Shaping a Nanobody Against a DUF2087 Domain

The chemical problem at this site is to fit one partner to a mixed surface, where short strands and their adjoining loops place aromatic and aliphatic side chains among charged ones and exposed backbone. Covering the nonpolar groups can be favorable, but any polar group stripped of water needs a new partner. The target is a DUF2087 domain-containing protein from Mycoplasmatota, and the sequence may represent just one domain of it.

Target sequence: MKFDISDDDFNAFLETYVLSRTPLKFKEVPAKEKRKYMMLCMIIHHIDPTKIYHEFELNDILKPMVDDYVMIRRYLVDYGFLNREIDGSKYWVDCDLTEYSKFNKA

Starting nanobody: QVQLVESGGGLVQPGGRLRLSCAASGFTEKLRLMQWYRQSPGTERELVAAISSSGNATDYGDSVKGRFTISRDNAKTTVYLEMNSLKPEDTATYYCSARYKSSRYWGRGTQVTVSS

Structure prediction before any mutation:
């Protein structure tokens, strides 16, 4: 993981930024990187690690979660959760989801 | 220098099976997505299957889904295509492909012929 994230850090993030966990929905994209990273760690569990996505399919997953889904899609790539083809046509999970299991709790 | 080499093609009866291999060499960076394409005379190349660098994410063309399986051995930098329940319509030259440094590279292809 990019940051050391304590249970207290995560609980504070949940209270401040998460509207709902089922379905997953966020109040806003956090400004600070550590909080933004926790948001990405939650979102990645909603993306099927066995599937290669066209961009529009991935957008349809992200749209219900956050207003600025294009920004979040870019962050998922930039932080190494997703990889993509050079032409941007295809995306897939490129991380070990078990590293982020604590962010997948109901 | 950089090279993709396919093997395992051949003549097989309908309902038969084949396993194709693609060995990658000379690439200094990990290949993100490796793909199998096929082409019959008079047609364009079509995607058969794709696999991510980790081997976890895959995609298949609709006509081969459920019959073909793509897999990857990153230790040997080799990608496989297991073809089951082969049909005459699967007759084609099969090409291994990947993007590397903004360019798409192709192997020479291996011929698969499904005929009684």
């Amino acid at each position: 993981m990019k940051f050391d994230i304590s249970d207290d850090d995560f609980n504070a993030f949940l209270e401040t930024y998460v509207l709902s966990r089922t379905p997953l929905k966020f109040k806003e994209v956090p400004a600070k990187e550590k909080r933004k990273y926790m948001m990405l760690c939650m979102i990645i569990h909603h993306i099927d690690p066995t599937k290669i996505y066209h961009e529009f399919e991935l957008n349809d997953i992200l749209k219900p979660m956050v207003d600025d889904y294009v920004m979040i899609r870019r962050y998922l790539v930039d932080y190494g959760f997703l990889n993509r083809e050079i032409d941007g046509s295809k995306y897939w999970v490129d991380c070990d989801l078990t590293e982020y299991s604590k962010f997948n709790k109901a | 220098q950089v090279q993709l080499v396919e093997s395992g093609g051949g003549l097989v009866q309908p309902g038969g099976r084949l396993r194709l291999s693609c060995a990658a060499s000379g690439f200094t960076e990990k290949l993100r997505l490796m793909q199998w394409y096929r082409q019959s005379p008079g047609t364009e190349r079509e995607l058969v299957a794709a696999i991510s660098s980790s081997g976890n994410a895959t995609d298949y063309g609709d006509s081969v889904k459920g019959r073909f399986t793509i897999s990857r051995d990153n230790a040997k930098t080799t990608v496989y295509l297991e073809m089951n329940s082969l049909k005459p319509e699967d007759t084609a030259t099969y090409y291994c492909s990947a993007r590397y440094k903004s360019s798409r590279y192709w192997g020479r292809g291996t011929q698969v012929t499904v005929s009684s």

Residues are numbered sequentially along each chain, without an antibody numbering scheme. In the starting complex, the binder's Arg32, Leu33, Ser52 and Ala57 gather around the target's Trp92, while its Thr58 forms a backbone hydrogen bond with the target's Thr50. Every structure and binding change described here comes from a computed prediction, and none is measured. Each variant is made from, and compared with, the best design so far, called the parent.

1. With lysine in place of Asp59 in CDR2, the target is predicted to be engaged about as well as by the parent. The aspartate rests against the target's Ile52. The longer lysine keeps that contact, reaches the target's Thr50 and Trp92, and hydrogen-bonds to the backbone of its Pro49 and Val93. The binder also adopts a different pose, however, so these contacts are not simple additions to the old interface. The parent stays.

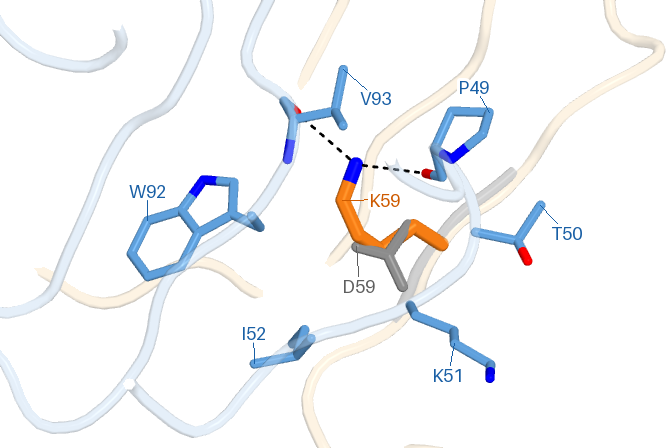
Lysine in place of Asp59 near the target's Pro49, Ile52 and Val93, with the old binder laid onto the new pose, the old side chain gray, the new one orange and target residues blue. Dashes in these pictures mark polar contacts in a single prediction; only those that persist from model to model count as bonds in the text.

2. After arginine is put in place of Ser52 in CDR2, the predicted affinity is lower. The serine lies against the target's Trp92, whereas the variant cannot be placed on the target with confidence. A long, charged side chain may not fit where a small one meets the indole ring. Ser52 is retained.

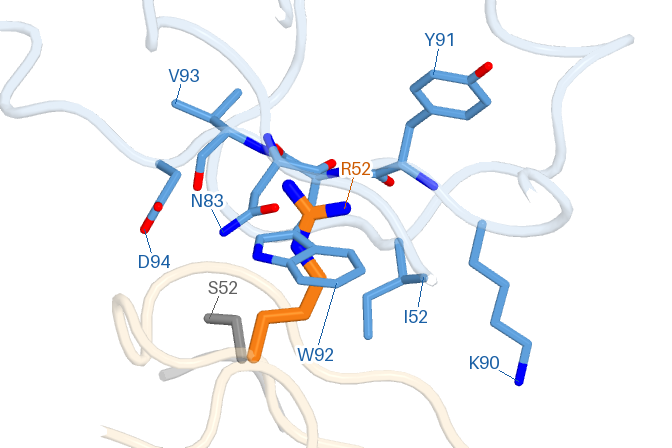
Arginine in place of Ser52, laid onto the parent's pose near the target's Trp92 and Val93.

3. In the variant with arginine in place of Ser54 in CDR2, the modelled interaction is greatly strengthened. The serine makes no lasting contact, but arginine extends along the target's Asp94 and Cys95. Nearby, the binder's Asn56 gains hydrogen bonds to the backbone of the target's Pro49 and Val93, although its Ala57 leaves the target's Trp92. The longer side chain probably helps seat the whole loop. This variant becomes the parent.

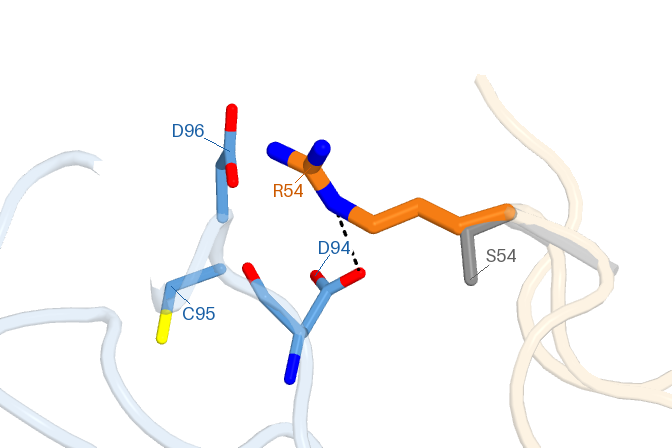
Arginine in place of Ser54, with the target's Asp94, Cys95 and Asp96.

4. Swapping in serine for Ala50 and lysine for Arg54, both in CDR2, is expected to leave a weaker binder. Either residue at position 50 only grazes the target's Ile52. Lysine forms a salt bridge with the target's Asp94 but lacks arginine's contact with Cys95. Coverage of this loop may matter more than an ion pair, though the two replacements cannot be judged separately. Neither is kept.

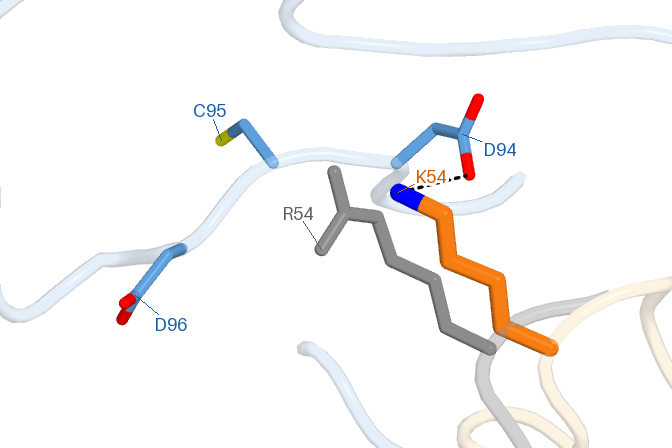
Lysine in place of Arg54, with the target's Asp94 and Cys95.

5. Proline in place of Arg32 in CDR1 is predicted to be roughly neutral for binding. The arginine hydrogen-bonds to the backbone of the target's Arg84 and leans on its Trp92, while proline makes no persistent contact. Those interactions therefore seem dispensable in this parent, which remains unchanged.

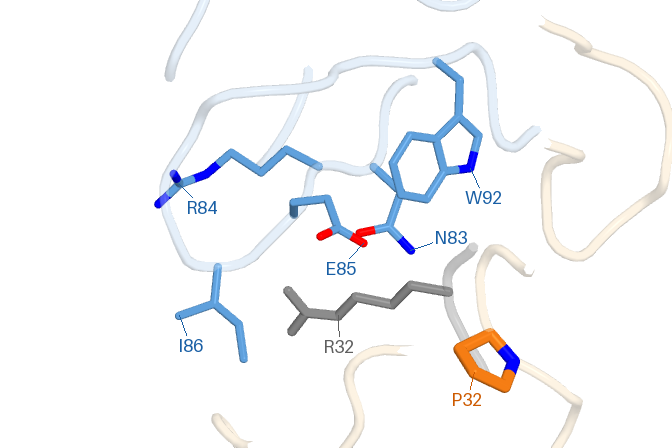
Proline in place of Arg32, with the target's Arg84 and Trp92.

6. With lysine in place of Leu33 in CDR1, the complex is predicted to form far less readily. Leucine sits among the target's Ile52, Glu85 and Trp92, and without it no reliable pose emerges. Although a glutamate is close by, the likely difficulty is that a charged amine suits this largely nonpolar niche poorly. Leu33 stays.

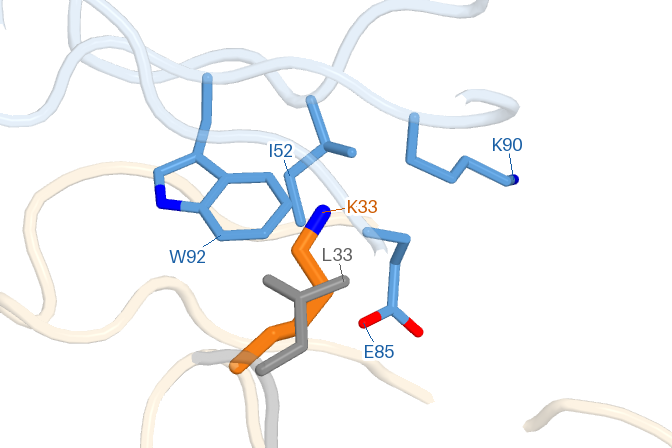
Lysine in place of Leu33, laid onto the parent's pose among the target's Ile52, Glu85 and Trp92.

7. With methionine in place of Arg32 and lysine in place of Leu33, the target is predicted to be engaged far worse than by the parent. Both original CDR1 residues touch the target's Trp92, and the variant's placement is again uncertain. Lysine alone produces a similar loss, so methionine evidently does not rescue it. The pair is discarded.

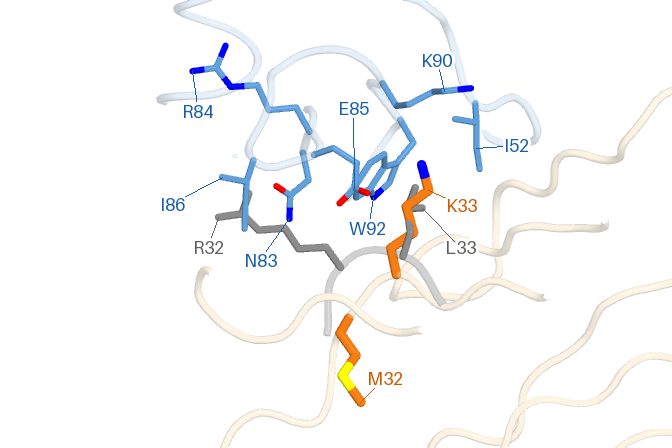
Methionine and lysine in place of Arg32 and Leu33, laid onto the parent's pose near the target's Arg84, Glu85 and Trp92.

8. After glycine is put in place of Asn56 in CDR2, the computed affinity is much lower. Asparagine hydrogen-bonds to the backbone of the target's Pro49 and Val93, whereas glycine merely brushes Pro49 and Thr50. The binder's Asp59 also loses the target's Ile52. The amide appears to fasten two stretches of target chain at once, and glycine's flexibility may compound its loss. Asn56 is retained.

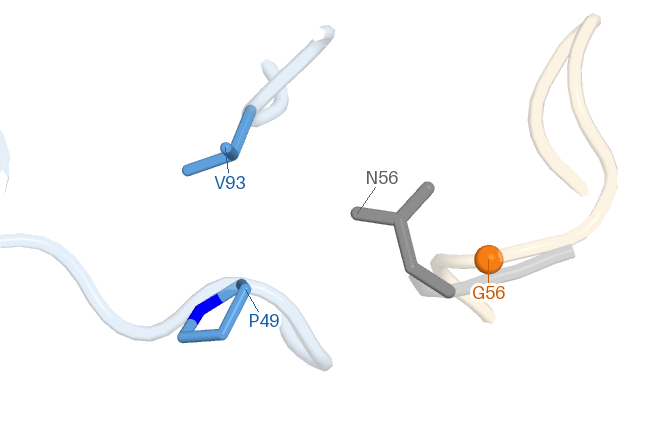
Glycine in place of Asn56, with the target's Pro49 and Val93.

9. In the variant with isoleucine in place of Arg54, the modelled interaction is weakened. The shorter, branched side chain still meets the target's Asp94 but no longer its Cys95. Of the residues tried here, only arginine spans both, which suggests that its reach and flat guanidinium group suit this acidic loop. The parent stands.

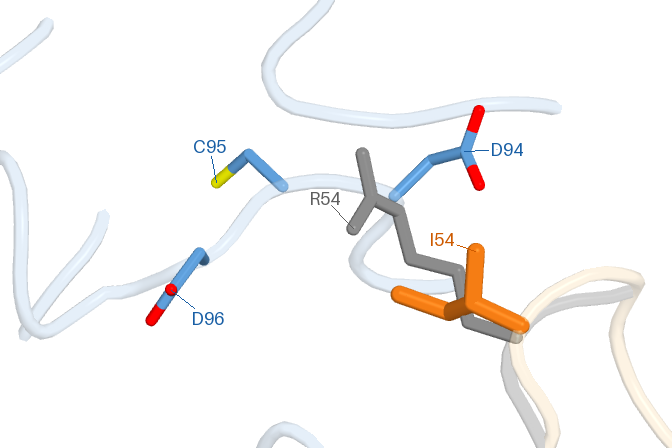
Isoleucine in place of Arg54, with the target's Asp94 and Cys95.

10. Swapping in valine for Ile51 and tyrosine for Ser53, both in CDR2, is expected to give a stronger binder. Neither new residue holds a steady contact, and the serine's faint touch on the target's Asp94 disappears. The binder's Ala57 does return to the target's Trp92, perhaps through an adjustment of the loop. The contacts explain little more, and neither replacement can be credited alone. Both pass into the new parent.

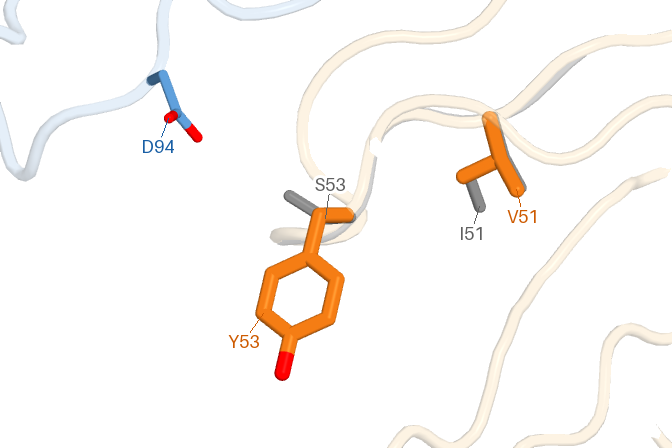
Valine and tyrosine in place of Ile51 and Ser53, with the target's Asp94.

11. Tyrosine in place of Gln35 in CDR1 is predicted to help binding. Glutamine scarcely reaches the target's Glu85 and Lys90, while tyrosine hydrogen-bonds to Glu85. The binder's Arg32 gains packing against the target's Ile86, and its Leu33 against the target's Ile52 and Lys90. Meanwhile, the binder's Arg99 and Arg104 give up their salt bridges to that same glutamate. A well-placed hydrogen bond and closer packing apparently outweigh those ion pairs. This variant becomes the parent.

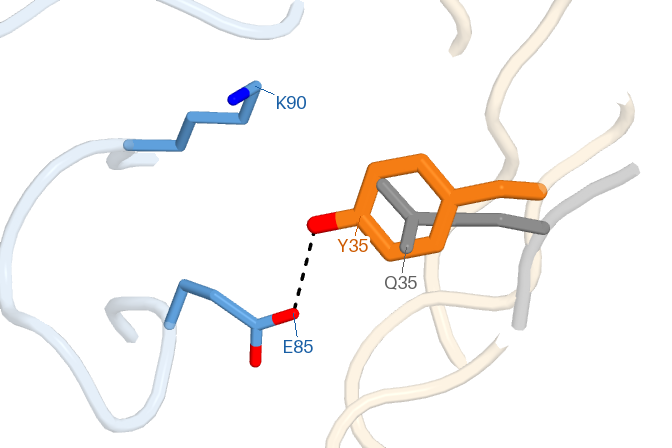
Tyrosine in place of Gln35, with the target's Glu85 and Lys90.

12. With phenylalanine in place of Arg99 in CDR3, the complex is predicted to form about as readily. Arginine lies against the target's Glu85 and Asp87, forming a salt bridge with the latter. The ring instead covers Glu85, Ile86 and Asp87, and the binder's Tyr35 gains contact with the target's Lys90. Either the packing compensates or the salt bridge contributes little. The parent is kept.

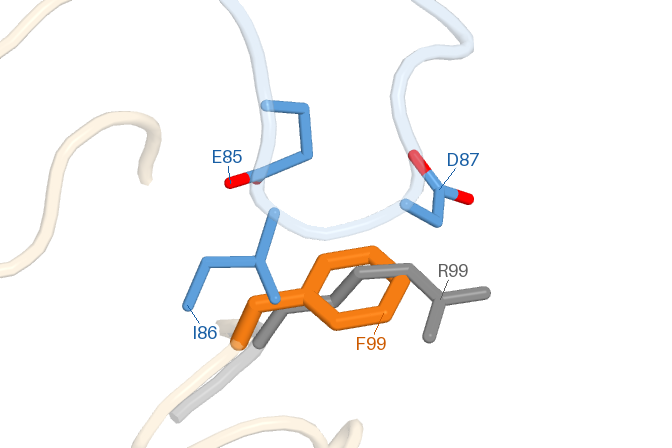
Phenylalanine in place of Arg99, with the target's Glu85, Ile86 and Asp87.

13. With proline in place of Arg32 and phenylalanine in place of Tyr35, the target is predicted to be engaged less well than by the parent. Proline touches the target's Trp92 but loses its Arg84 and Ile86. Phenylalanine, lacking a hydroxyl, cannot hydrogen-bond to the target's Glu85. The binder's Leu33 also loses packing on the target's Ile52 and Lys90, as does its Arg99 on the target's Asp87. Proline's earlier neutrality points toward the missing hydroxyl, but that test used a different parent, so the cause remains uncertain. Neither replacement is kept.

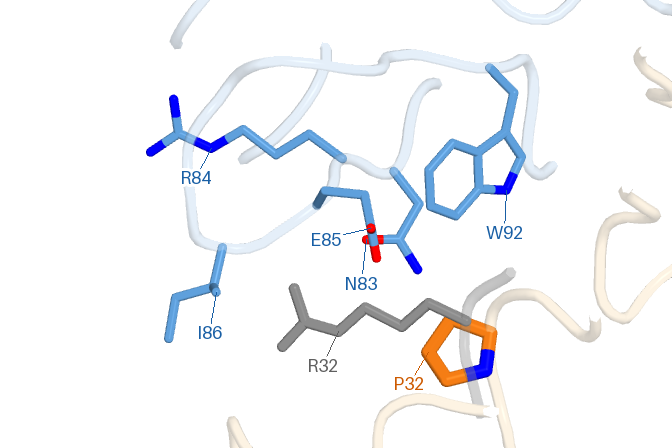
Proline in place of Arg32, with the target's Arg84, Ile86 and Trp92.

14. After glutamine is put in place of Ser52 and glutamate in place of Thr58, the predicted affinity is much lower. In the parent's CDR2, the serine meets the target's Trp92 and the threonine pairs backbone to backbone with the target's Thr50 and Ile52. The variant has no dependable pose. Crowding at position 52 would agree with the arginine result there, but glutamate may also disturb the backbone pairing. Both are set aside.

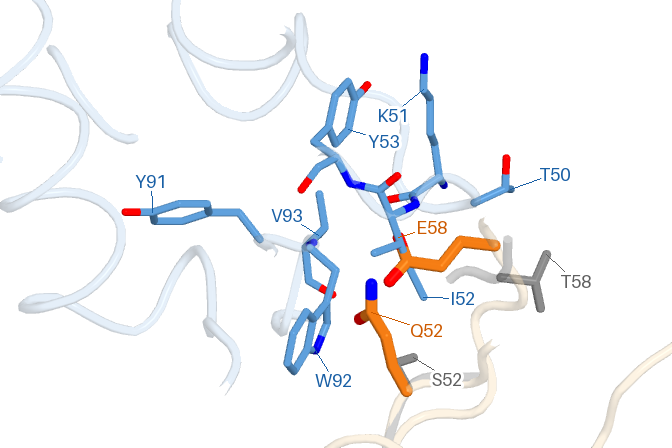
Glutamine and glutamate in place of Ser52 and Thr58, laid onto the parent's pose near the target's Thr50, Ile52 and Trp92.

15. In the variant with phenylalanine in place of Leu33, the modelled interaction is greatly weakened. The ring keeps leucine's contacts with the target's Ile52 and Trp92 but loses Glu85 and Lys90. The binder's Arg32, Asp59 and Arg99 each shed a packing contact too. Taken with the lysine result, this suggests that the niche selects for shape as well as nonpolar character. Leu33 remains.

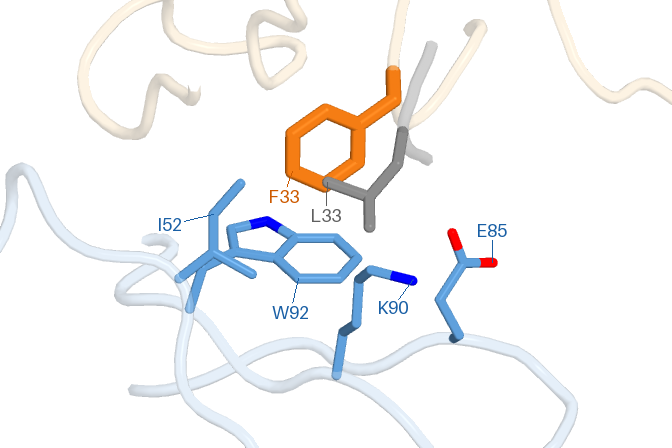
Phenylalanine in place of Leu33, with the target's Ile52, Glu85, Lys90 and Trp92.

16. Swapping in arginine for Val51 in CDR2 and glycine for Arg99 in CDR3 is expected to leave about as good a binder. Valine only skims the target's Ile52, and arginine there finds no stable partner. Glycine gives up the salt bridge to the target's Asp87 and hardly touches its Glu85 and Ile86, while the binder's Tyr35 gains packing on that glutamate. Unless the effects cancel, both positions seem permissive. The parent is unchanged.

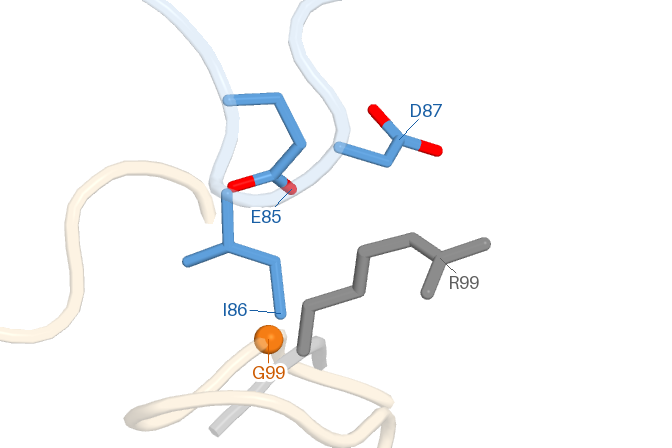
Glycine in place of Arg99, with the target's Glu85, Ile86 and Asp87.

The best design overall is variant 11, carrying Tyr35, Val51, Tyr53 and Arg54. It is predicted to bind far better than the starting nanobody, with a confidently modelled interface.

Final sequence: QVQLVESGGGLVQPGGRLRLSCAASGFTEKLRLMYWYRQSPGTERELVAAVSYRGNATDYGDSVKGRFTISRDNAKTTVYLEMNSLKPEDTATYYCSARYKSSRYWGRGTQVTVSS

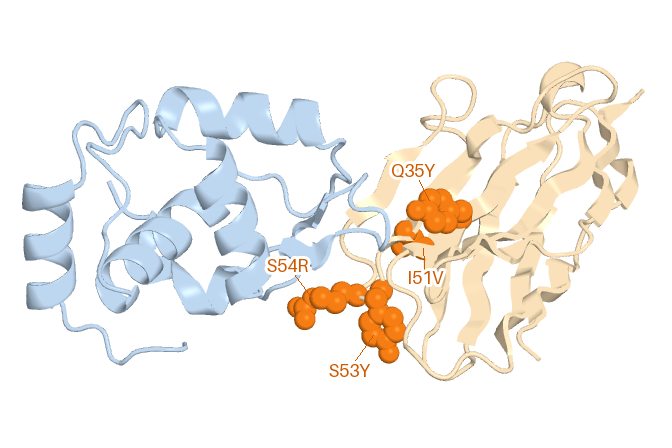
The whole final complex, with the target pale blue, the binder pale orange and the side chains that differ from the start as orange spheres.

The predictions favor a binder that fits closely around the target's Trp92, with leucine at binder position 33 and a small residue such as serine at 52. They favor polar groups with definite partners: the binder's Tyr35 for the target's Glu85, its Asn56 for the backbone of the target's Pro49 and Val93, and its Thr58 backbone for the target's Thr50 and Ile52. Binder position 54 does best with arginine, lying along the target's Asp94 and Cys95. Val51 and Tyr53 are supported only as a pair, while binder positions 32, 59 and 99 tolerate quite different side chains in the settings tested. The changes to avoid are charge or aromatic bulk at 33, long side chains at 52, removal of the amide at 56, and trading close packing for an extra salt bridge.